Tuning a nanobody against a 3'-5' exonuclease domain-containing protein

The target is a 3'-5' exonuclease domain-containing protein from Liliopsida, or possibly one domain of it: MATDTYVTEVAFGSDVITTTVTSSGAAVDGWLRDVRSAYGPGLVVGLDVEWRPSFRADQNPVALLQLCVDRSCLIFQFLHADFVPASLGRFLANPGDCFVGVGVDKDAERLSDDHGLAVSNTVDLRPLAAERMGRPDLRQAGLQAVVRAVLGADVVKPQRVTMSRWDAYCLSNEQIRYACIDAFVSFQVGWSLLRT

The starting nanobody, numbered sequentially rather than by an antibody scheme: QVQLQESGGGLVQSGGSLRLSCAASRNISSFLAMGWYRQAPGNQRELVASILRSGFAIYVDSVKGRFTISRDIAENTVYLQMNSLNPEDTAVYYCKGSTFGRPSGGDYWGKGTQVTVSS

Structure prediction before any mutation:
Amino acid sequence: MATDTYVTEVAFGSDVITTTVTSSGAAVDGWLRDVRSAYGPGLVVGLDVEWRPSFRADQNPVALLQLCVDRSCLIFQFLHADFVPASLGRFLANPGDCFVGVGVDKDAERLSDDHGLAVSNTVDLRPLAAERMGRPDLRQAGLQAVVRAVLGADVVKPQRVTMSRWDAYCLSNEQIRYACIDAFVSFQVGWSLLRT
Amino acid sequence: QVQLQESGGGLVQSGGSLRLSCAASRNISSFLAMGWYRQAPGNQRELVASILRSGFAIYVDSVKGRFTISRDIAENTVYLQMNSLNPEDTAVYYCKGSTFGRPSGGDYWGKGTQVTVSS
Repeated sequence: MATDTYVTEVAFGSDVITTTVTSSGAAVDGWLRDVRSAYGPGLVVGLDVEWRPSFRADQNPVALLQLCVDRSCLIFQFLHADFVPASLGRFLANPGDCFVGVGVDKDAERLSDDHGLAVSNTVDLRPLAAERMGRPDLRQAGLQAVVRAVLGADVVKPQRVTMSRWDAYCLSNEQIRYACIDAFVSFQVGWSLLRT
Repeated sequence: QVQLQESGGGLVQSGGSLRLSCAASRNISSFLAMGWYRQAPGNQRELVASILRSGFAIYVDSVKGRFTISRDIAENTVYLQMNSLNPEDTAVYYCKGSTFGRPSGGDYWGKGTQVTVSS
């Protein structure tokens, strides 16, 4: 099977995120090693997933995993991968790291169901933000509202992108930007609230 | 590296006020959060107040209504206005900034400033 790795820069506000889009298990292994080396143990990791929406009763499998630490983001294309590296399983299962996102426990369930990957330590940003800020309304909020409350930033989520073909061999620039930004802002919110 | 410098501590009578300042060596809008922690002798360092990148302020219950955290982005400075001080507020106060970066996960601390509240 042919695999591909593409590195690009995604801008969000004043931040530039180095984004690795890959279907290569070896590239995933390399990215994980680099992140561990640069930041050490006790990571906060923004985690998100994407799948192609289905109008049928059955769900399509998770197509993308996004992981973001600092200004480095991985977008892994499961459905076109040569293999899923054992290092990814070990990384996600490490209880010393904290995987954050809105609805991240449901994302972890999908990773387990679709790809046999366990995420040991998840923190949903909604109850975290609600408790830390004394804002009960945030318990039921979407990512956009949580990001606005914590960061003062606006995240755009156009339906044409959210409902797009996430299982495509070649992701569009719009898809890459959307996937990256969701993981990145999840990292930023988690970092801000957990280290306060 | 980021440097944080506290000032404004001192001795004050119970019921009095102090304003602490924390000057940063770089743009404070780059921090995801900044805040004040305090440590009394024999105790662990504890959060007092934090200001998020959005400008939203978080306080521990013991200081709500008495303390106000604020920032001046143009001056790269975070403030803690402390009113209605009581002897239990006596501690070394530390400024903290949280940001991305290497090494050690992006937390930066000042050296601290002493606040002493006499009865």

All structures and effects here come from comparing computed models, and none is measured.

Problem: Tell me whether T99S+G105P, in the binder's CDR3 loop, affects predicted binding.

Solution: It seems to: predicted binding improves, and this variant becomes the current lead. Binder position 99 keeps its backbone hydrogen bond to target W191. Where G105 only grazes target W191 and R195, the proline ring rests against target Y39 and W191. That added packing may help, but the changes arrive together, so neither can take the credit.

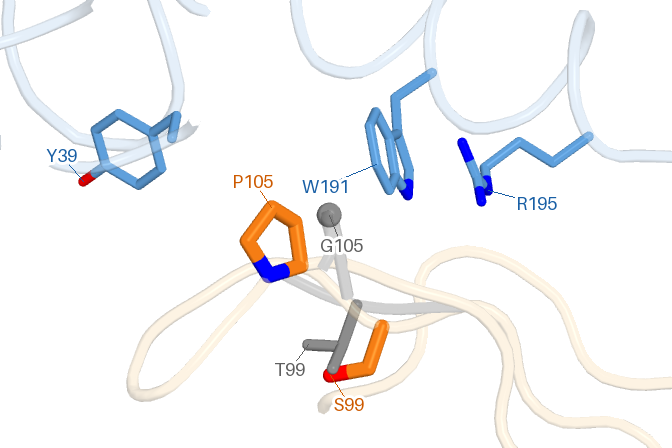
T99S+G105P, with old side chains in gray, new ones in orange and target Y39, W191 and R195 in blue. Here and below, any dashes link polar atoms that lie close in one sampled model; some don't hold up in repeat predictions, and the text doesn't count them.

Problem: How does L32W, in CDR1, change predicted affinity?

Solution: It is expected to lower it sharply, so the current lead stands. The leucine sits against target Q188, W191 and S192, and its backbone hydrogen-bonds to S192. With tryptophan, the binder cannot be placed reliably. The double ring is probably too bulky to fit against this target helix.

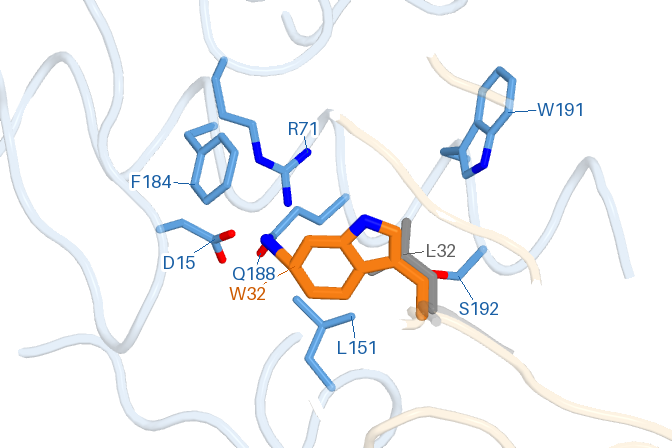
L32W beside target Q188, W191 and S192.

Problem: Say whether F100V, in CDR3, raises predicted binding.

Solution: It doesn't; modelled binding falls steeply, and F100 stays. In the current lead, the phenylalanine lies against target D70, F187 and W191, whereas the valine variant has no trustworthy binding position. A short, branched side chain likely cannot reach the aromatic surface that the ring covers.

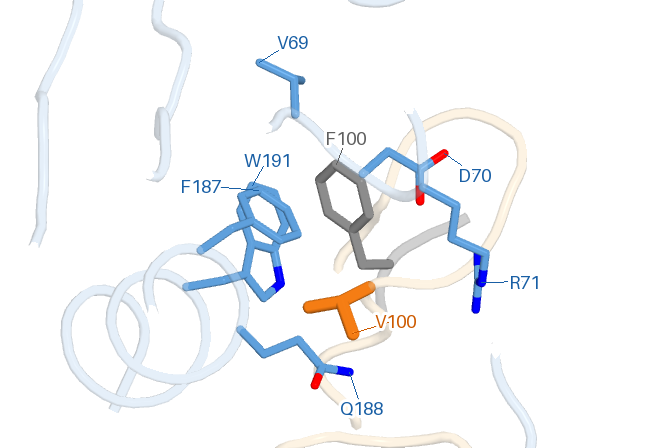
F100V overlaid on the earlier design's pose, with target D70, F187 and W191.

Problem: Does S54T, in CDR2, affect how the binder is predicted to bind?

Solution: It seems to: computed binding weakens greatly, and the change is dropped. The serine nestles against target V150 and L151. Its hydroxyl hydrogen-bonds to the backbone of target A149 and V150, and its own backbone bonds to that of V150. Threonine also has a hydroxyl, yet no convincing complex forms, which suggests that so close an approach leaves no room for an extra methyl group.

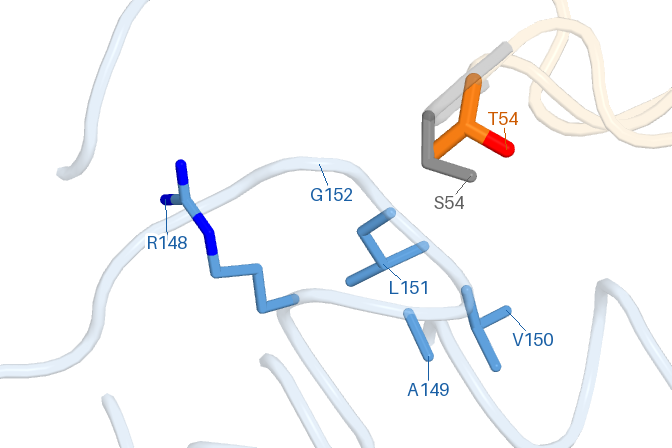
S54T beside target A149, V150 and L151.

Problem: What does L52M, in CDR2, do to predicted affinity?

Solution: The model has it falling, so L52 is kept. Leucine contacts target M133 and V150, while methionine keeps V150 but trades M133 for T196. Both are hydrophobic, so shape may be the issue, with branched leucine filling this spot better than a flexible, unbranched chain.

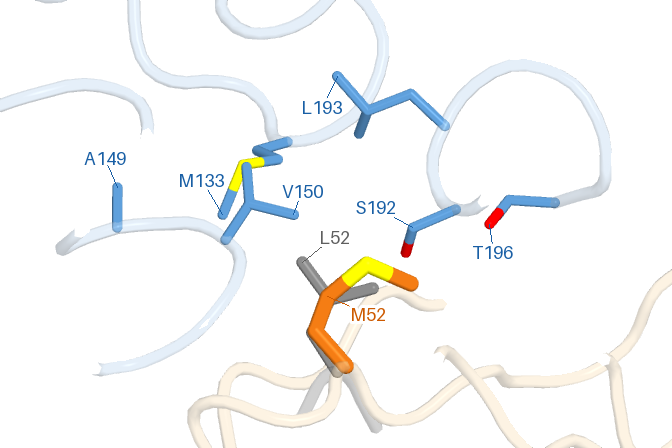
L52M among target M133, V150 and T196.

Problem: Say whether L52I+S54L, both in CDR2, raises predicted binding.

Solution: It doesn't; predicted binding is much weaker, and neither change is kept. The current lead holds target M133 and V150 through L52 and bonds to the target backbone through S54, but the variant's placement is uncertain. Leucine at 54 adds bulk and removes the hydroxyl, a plausible cause, though the isoleucine may contribute too.

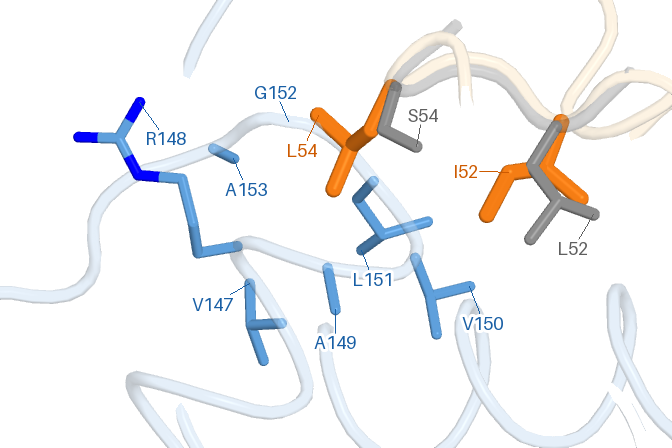
L52I+S54L overlaid on the earlier design's pose, with target A149, V150 and L151.

Problem: Tell me whether G106V, in CDR3, affects predicted binding.

Solution: It appears to: modelled binding drops heavily, so G106 remains. The glycine only brushes target W191 and R195, yet valine leaves the binder without a dependable fit. Such light contacts do not explain the loss. The loop may need a backbone shape or tight spacing that glycine allows.

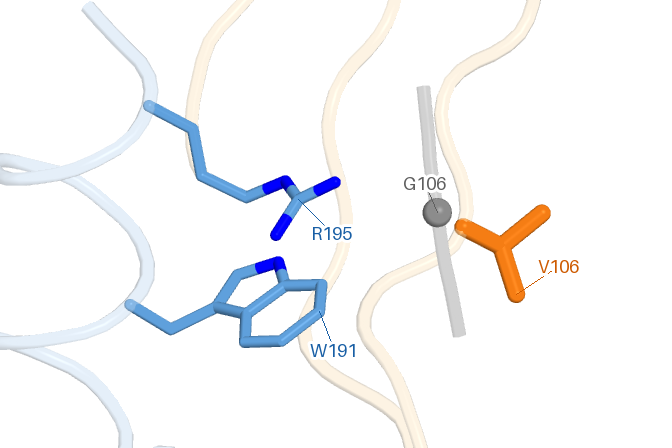
G106V overlaid on the earlier design's pose, with target W191 and R195.

Problem: How does S98L, in CDR3, change predicted affinity?

Solution: It is expected to raise it, and the variant becomes the current lead. Serine hardly reaches target W191 and R195, while leucine settles against both and against target S192. Covering the tryptophan ring and the arginine's carbon chain with a nonpolar group likely outweighs a loss elsewhere, the backbone hydrogen bond from binder L32 to target S192.

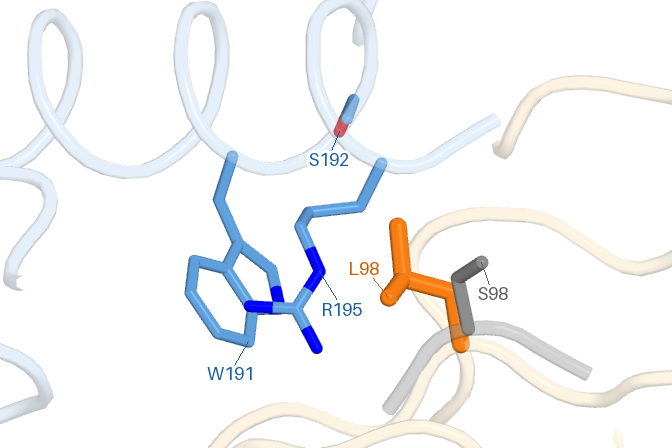
S98L beside target W191, S192 and R195.

Problem: Say whether P105G, which restores the starting residue in CDR3, raises predicted binding.

Solution: It does in the model, so the current lead is now the starting sequence with S98L+T99S. Proline's packing against target Y39 and W191 gives way to a backbone hydrogen bond from glycine to target R195. Backbone hydrogen bonds from binder F100 to target R71 and from binder G101 to target D70 also disappear. With L98 present, a more flexible loop may settle better. A change that arrives in a successful pair is therefore worth retesting alone.

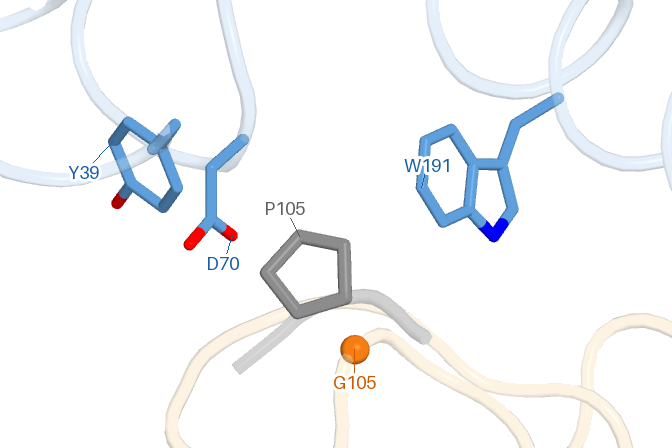
P105G with target Y39, D70 and W191.

Problem: Does I58Y, in CDR2, affect predicted binding?

Solution: It seems to: computed binding is far weaker, and I58 stays. The isoleucine makes only glancing contact with target R132, and the tyrosine variant cannot be positioned with any certainty. That contact is too slight to account for the result.

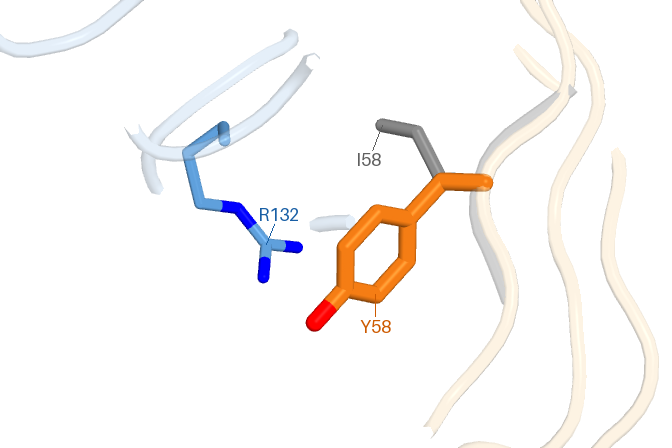
I58Y overlaid on the earlier design's pose, with target R132.

Problem: How does L32M, in CDR1, change predicted affinity?

Solution: It is predicted to lower it, leaving the current lead in place. Both side chains lie against target Q188 and W191, so the contacts offer no explanation. Leucine may simply fit more snugly, with less flexibility to give up.

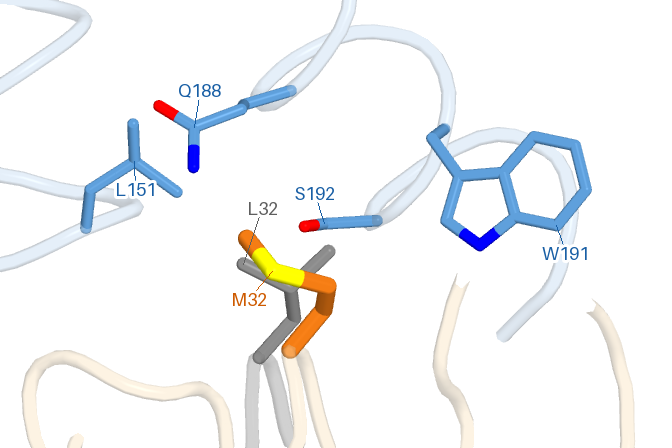
L32M beside target L151, Q188, W191 and S192.

Problem: Say whether L32V+R53K, spanning CDR1 and CDR2, raises predicted binding.

Solution: It doesn't; modelled binding declines, and the pair is set aside. Valine touches target S192 instead of Q188 and W191, while lysine rests on target L151 as arginine does. The backbone hydrogen bonds from binder F100 and G101 to target R71 and D70 return, without making up the difference. Valine's shorter reach may be responsible, but neither change is tested alone.

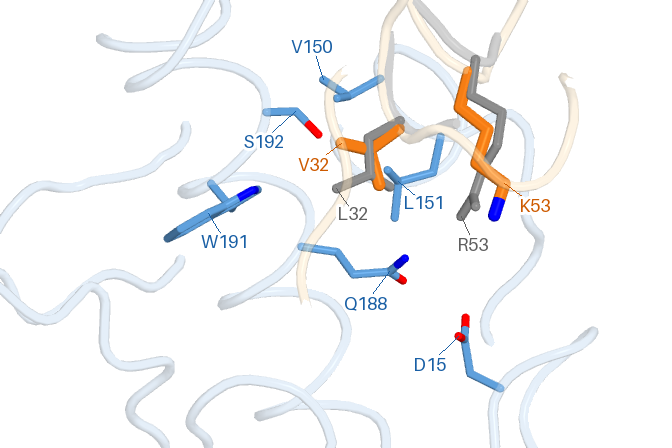
L32V+R53K with target L151, Q188, W191 and S192.

Problem: Tell me whether F100L, in CDR3, affects predicted binding.

Solution: It seems to: predicted binding weakens, so phenylalanine is retained. In the current lead, its ring spans target D70, R71, F184, F187, Q188 and W191, of which leucine keeps only R71, F184 and F187. The loss is milder than valine caused in an earlier lead, consistent with a site that rewards hydrophobic reach and a broad ring.

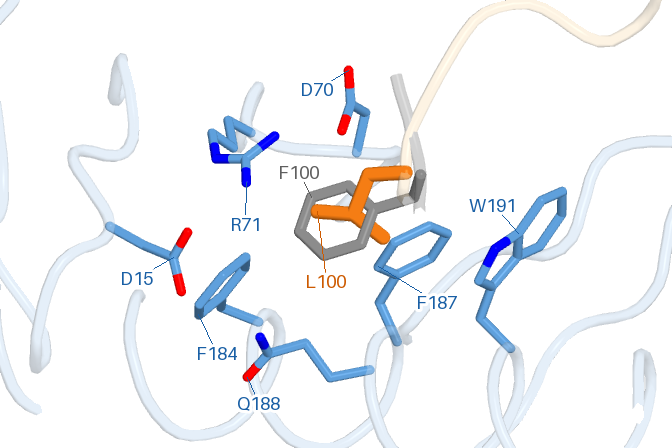
F100L among target D70, R71, F184, F187, Q188 and W191.

Problem: What does G105D+D107W, in CDR3, do to predicted affinity?

Solution: It is expected to cut it severely, and both changes are discarded. Binder position 105 keeps its backbone hydrogen bond to target R195, and the tryptophan leans on that arginine where D107 has no lasting contact. However, binder K96 loses its hydrogen bond to the backbone of target R195, and binder R102 leaves target A38. The pair may shift the loop, costing more than the new contact supplies.

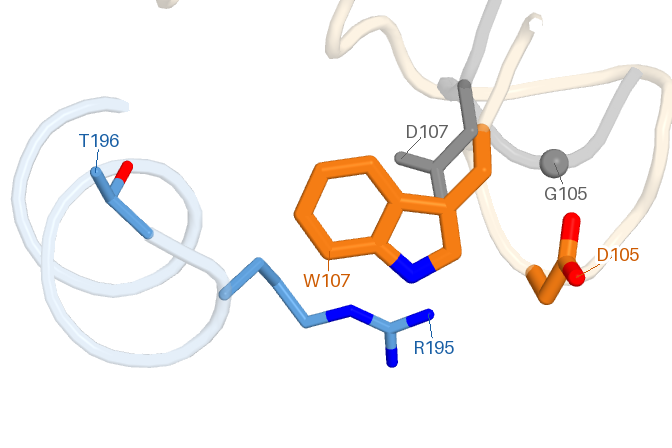
G105D+D107W beside target R195 and T196.

Problem: Say whether S50D+S54N, in CDR2, raises predicted binding.

Solution: It doesn't; computed binding falls a long way, and both serines stay. Binder S50 only skims target T196, while S54 bonds to the backbone of target A149 and V150. The variant yields no credible arrangement. Asparagine may be too large despite being polar, or aspartate may bring a charge into an unsuitable spot, and the two effects cannot be separated.

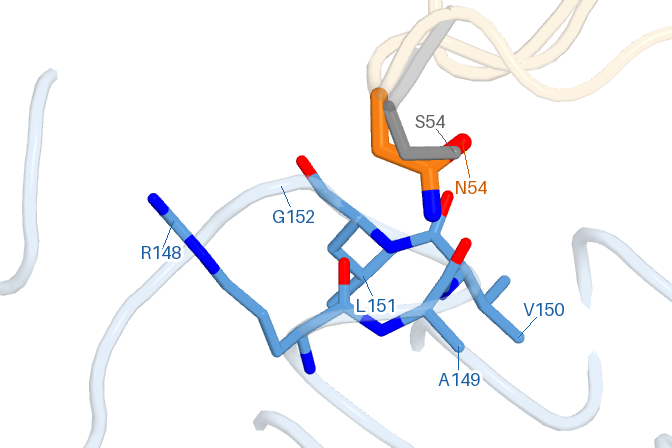
S54N overlaid on the earlier design's pose, with target A149, V150 and L151.

Problem: Does S54L+F56Q, in CDR2, affect predicted binding?

Solution: It appears to: modelled binding is much poorer, so the current lead holds. Binder F56 normally lies against target M133 and R135, and S54 against target V150 and L151, but this variant has no reliable placement. It gives up both an aromatic face and a hydrogen-bonding hydroxyl, and either loss could matter.

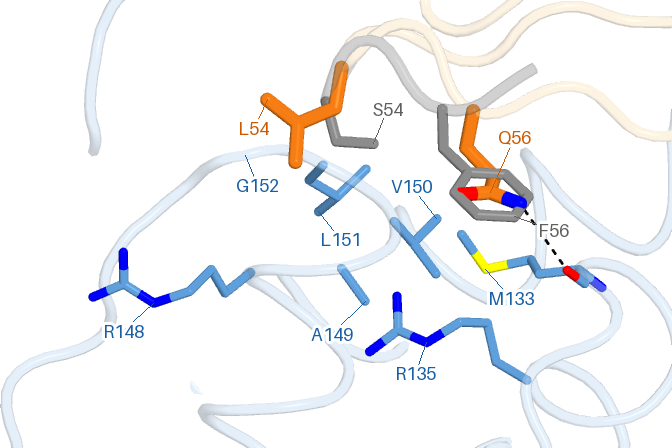
S54L+F56Q with target M133, R135, V150 and L151.

Problem: How does I58T, in CDR2, change predicted affinity?

Solution: The prediction is a large decrease, and the change is not kept. Isoleucine scarcely meets target R132, yet the modelled complex becomes uncertain with threonine, as with tyrosine. The contacts explain neither result. Since a smaller and a larger replacement both fare badly, I58 may support the binder's own structure around CDR2.

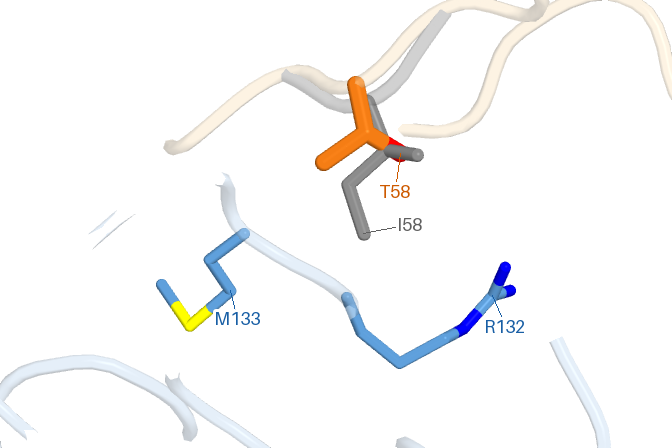
I58T overlaid on the earlier design's pose, with target R132 and M133.

Problem: Say whether S54Q+L98D, spanning CDR2 and CDR3, raises predicted binding.

Solution: It doesn't; predicted binding drops sharply, and the current lead is unchanged. No dependable complex emerges. Glutamine probably crowds the target backbone at A149 and V150, where serine bonds, and aspartate puts a charge where leucine covers target W191, S192 and R195. Either change could account for the drop.

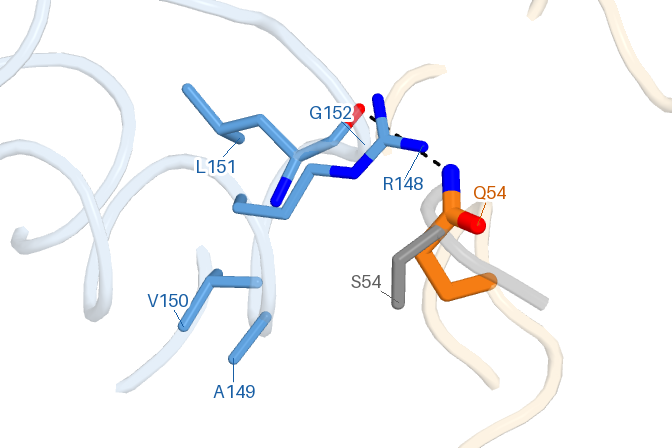
S54Q beside target A149, V150 and L151.

The best design overall carries S98L+T99S, has a confidently modelled interface and is predicted to bind far better than the start: QVQLQESGGGLVQSGGSLRLSCAASRNISSFLAMGWYRQAPGNQRELVASILRSGFAIYVDSVKGRFTISRDIAENTVYLQMNSLNPEDTAVYYCKGLSFGRPSGGDYWGKGTQVTVSS

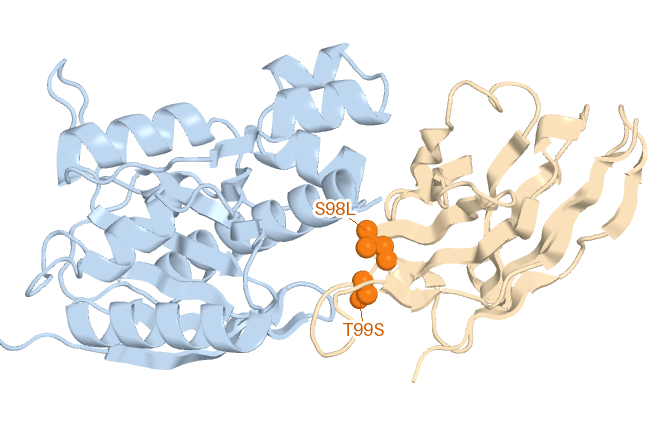
The whole final complex, with the target in pale blue, the binder in pale orange and the S98L+T99S side chains as orange spheres.

The predictions favor a binder that covers the target helix from F184 to R195 with well-fitted hydrophobic side chains: phenylalanine at binder position 100 and leucines at 98 and 32. Hydrogen bonds accompany that packing, from binder S99 to target W191 and from binder K96 and G105 to target R195. Glycine is preferred at binder position 106 and, with L98 present, at 105.

Around target M133 and A149 to L151, the predictions favor leucine at binder position 52 and a small serine at 54 that can bond to the target backbone. Binder I58 is worth keeping despite its faint contact. Binder R53 and F56 also contact this region, though neither is tested alone.

The models argue against anything larger than serine at binder position 54, anything smaller than phenylalanine at 100, and tryptophan or methionine at 32. Every variant that adds an aspartate also fares badly, although always alongside another change. Even conservative swaps, such as serine to threonine or leucine to methionine, can cost predicted binding on this target.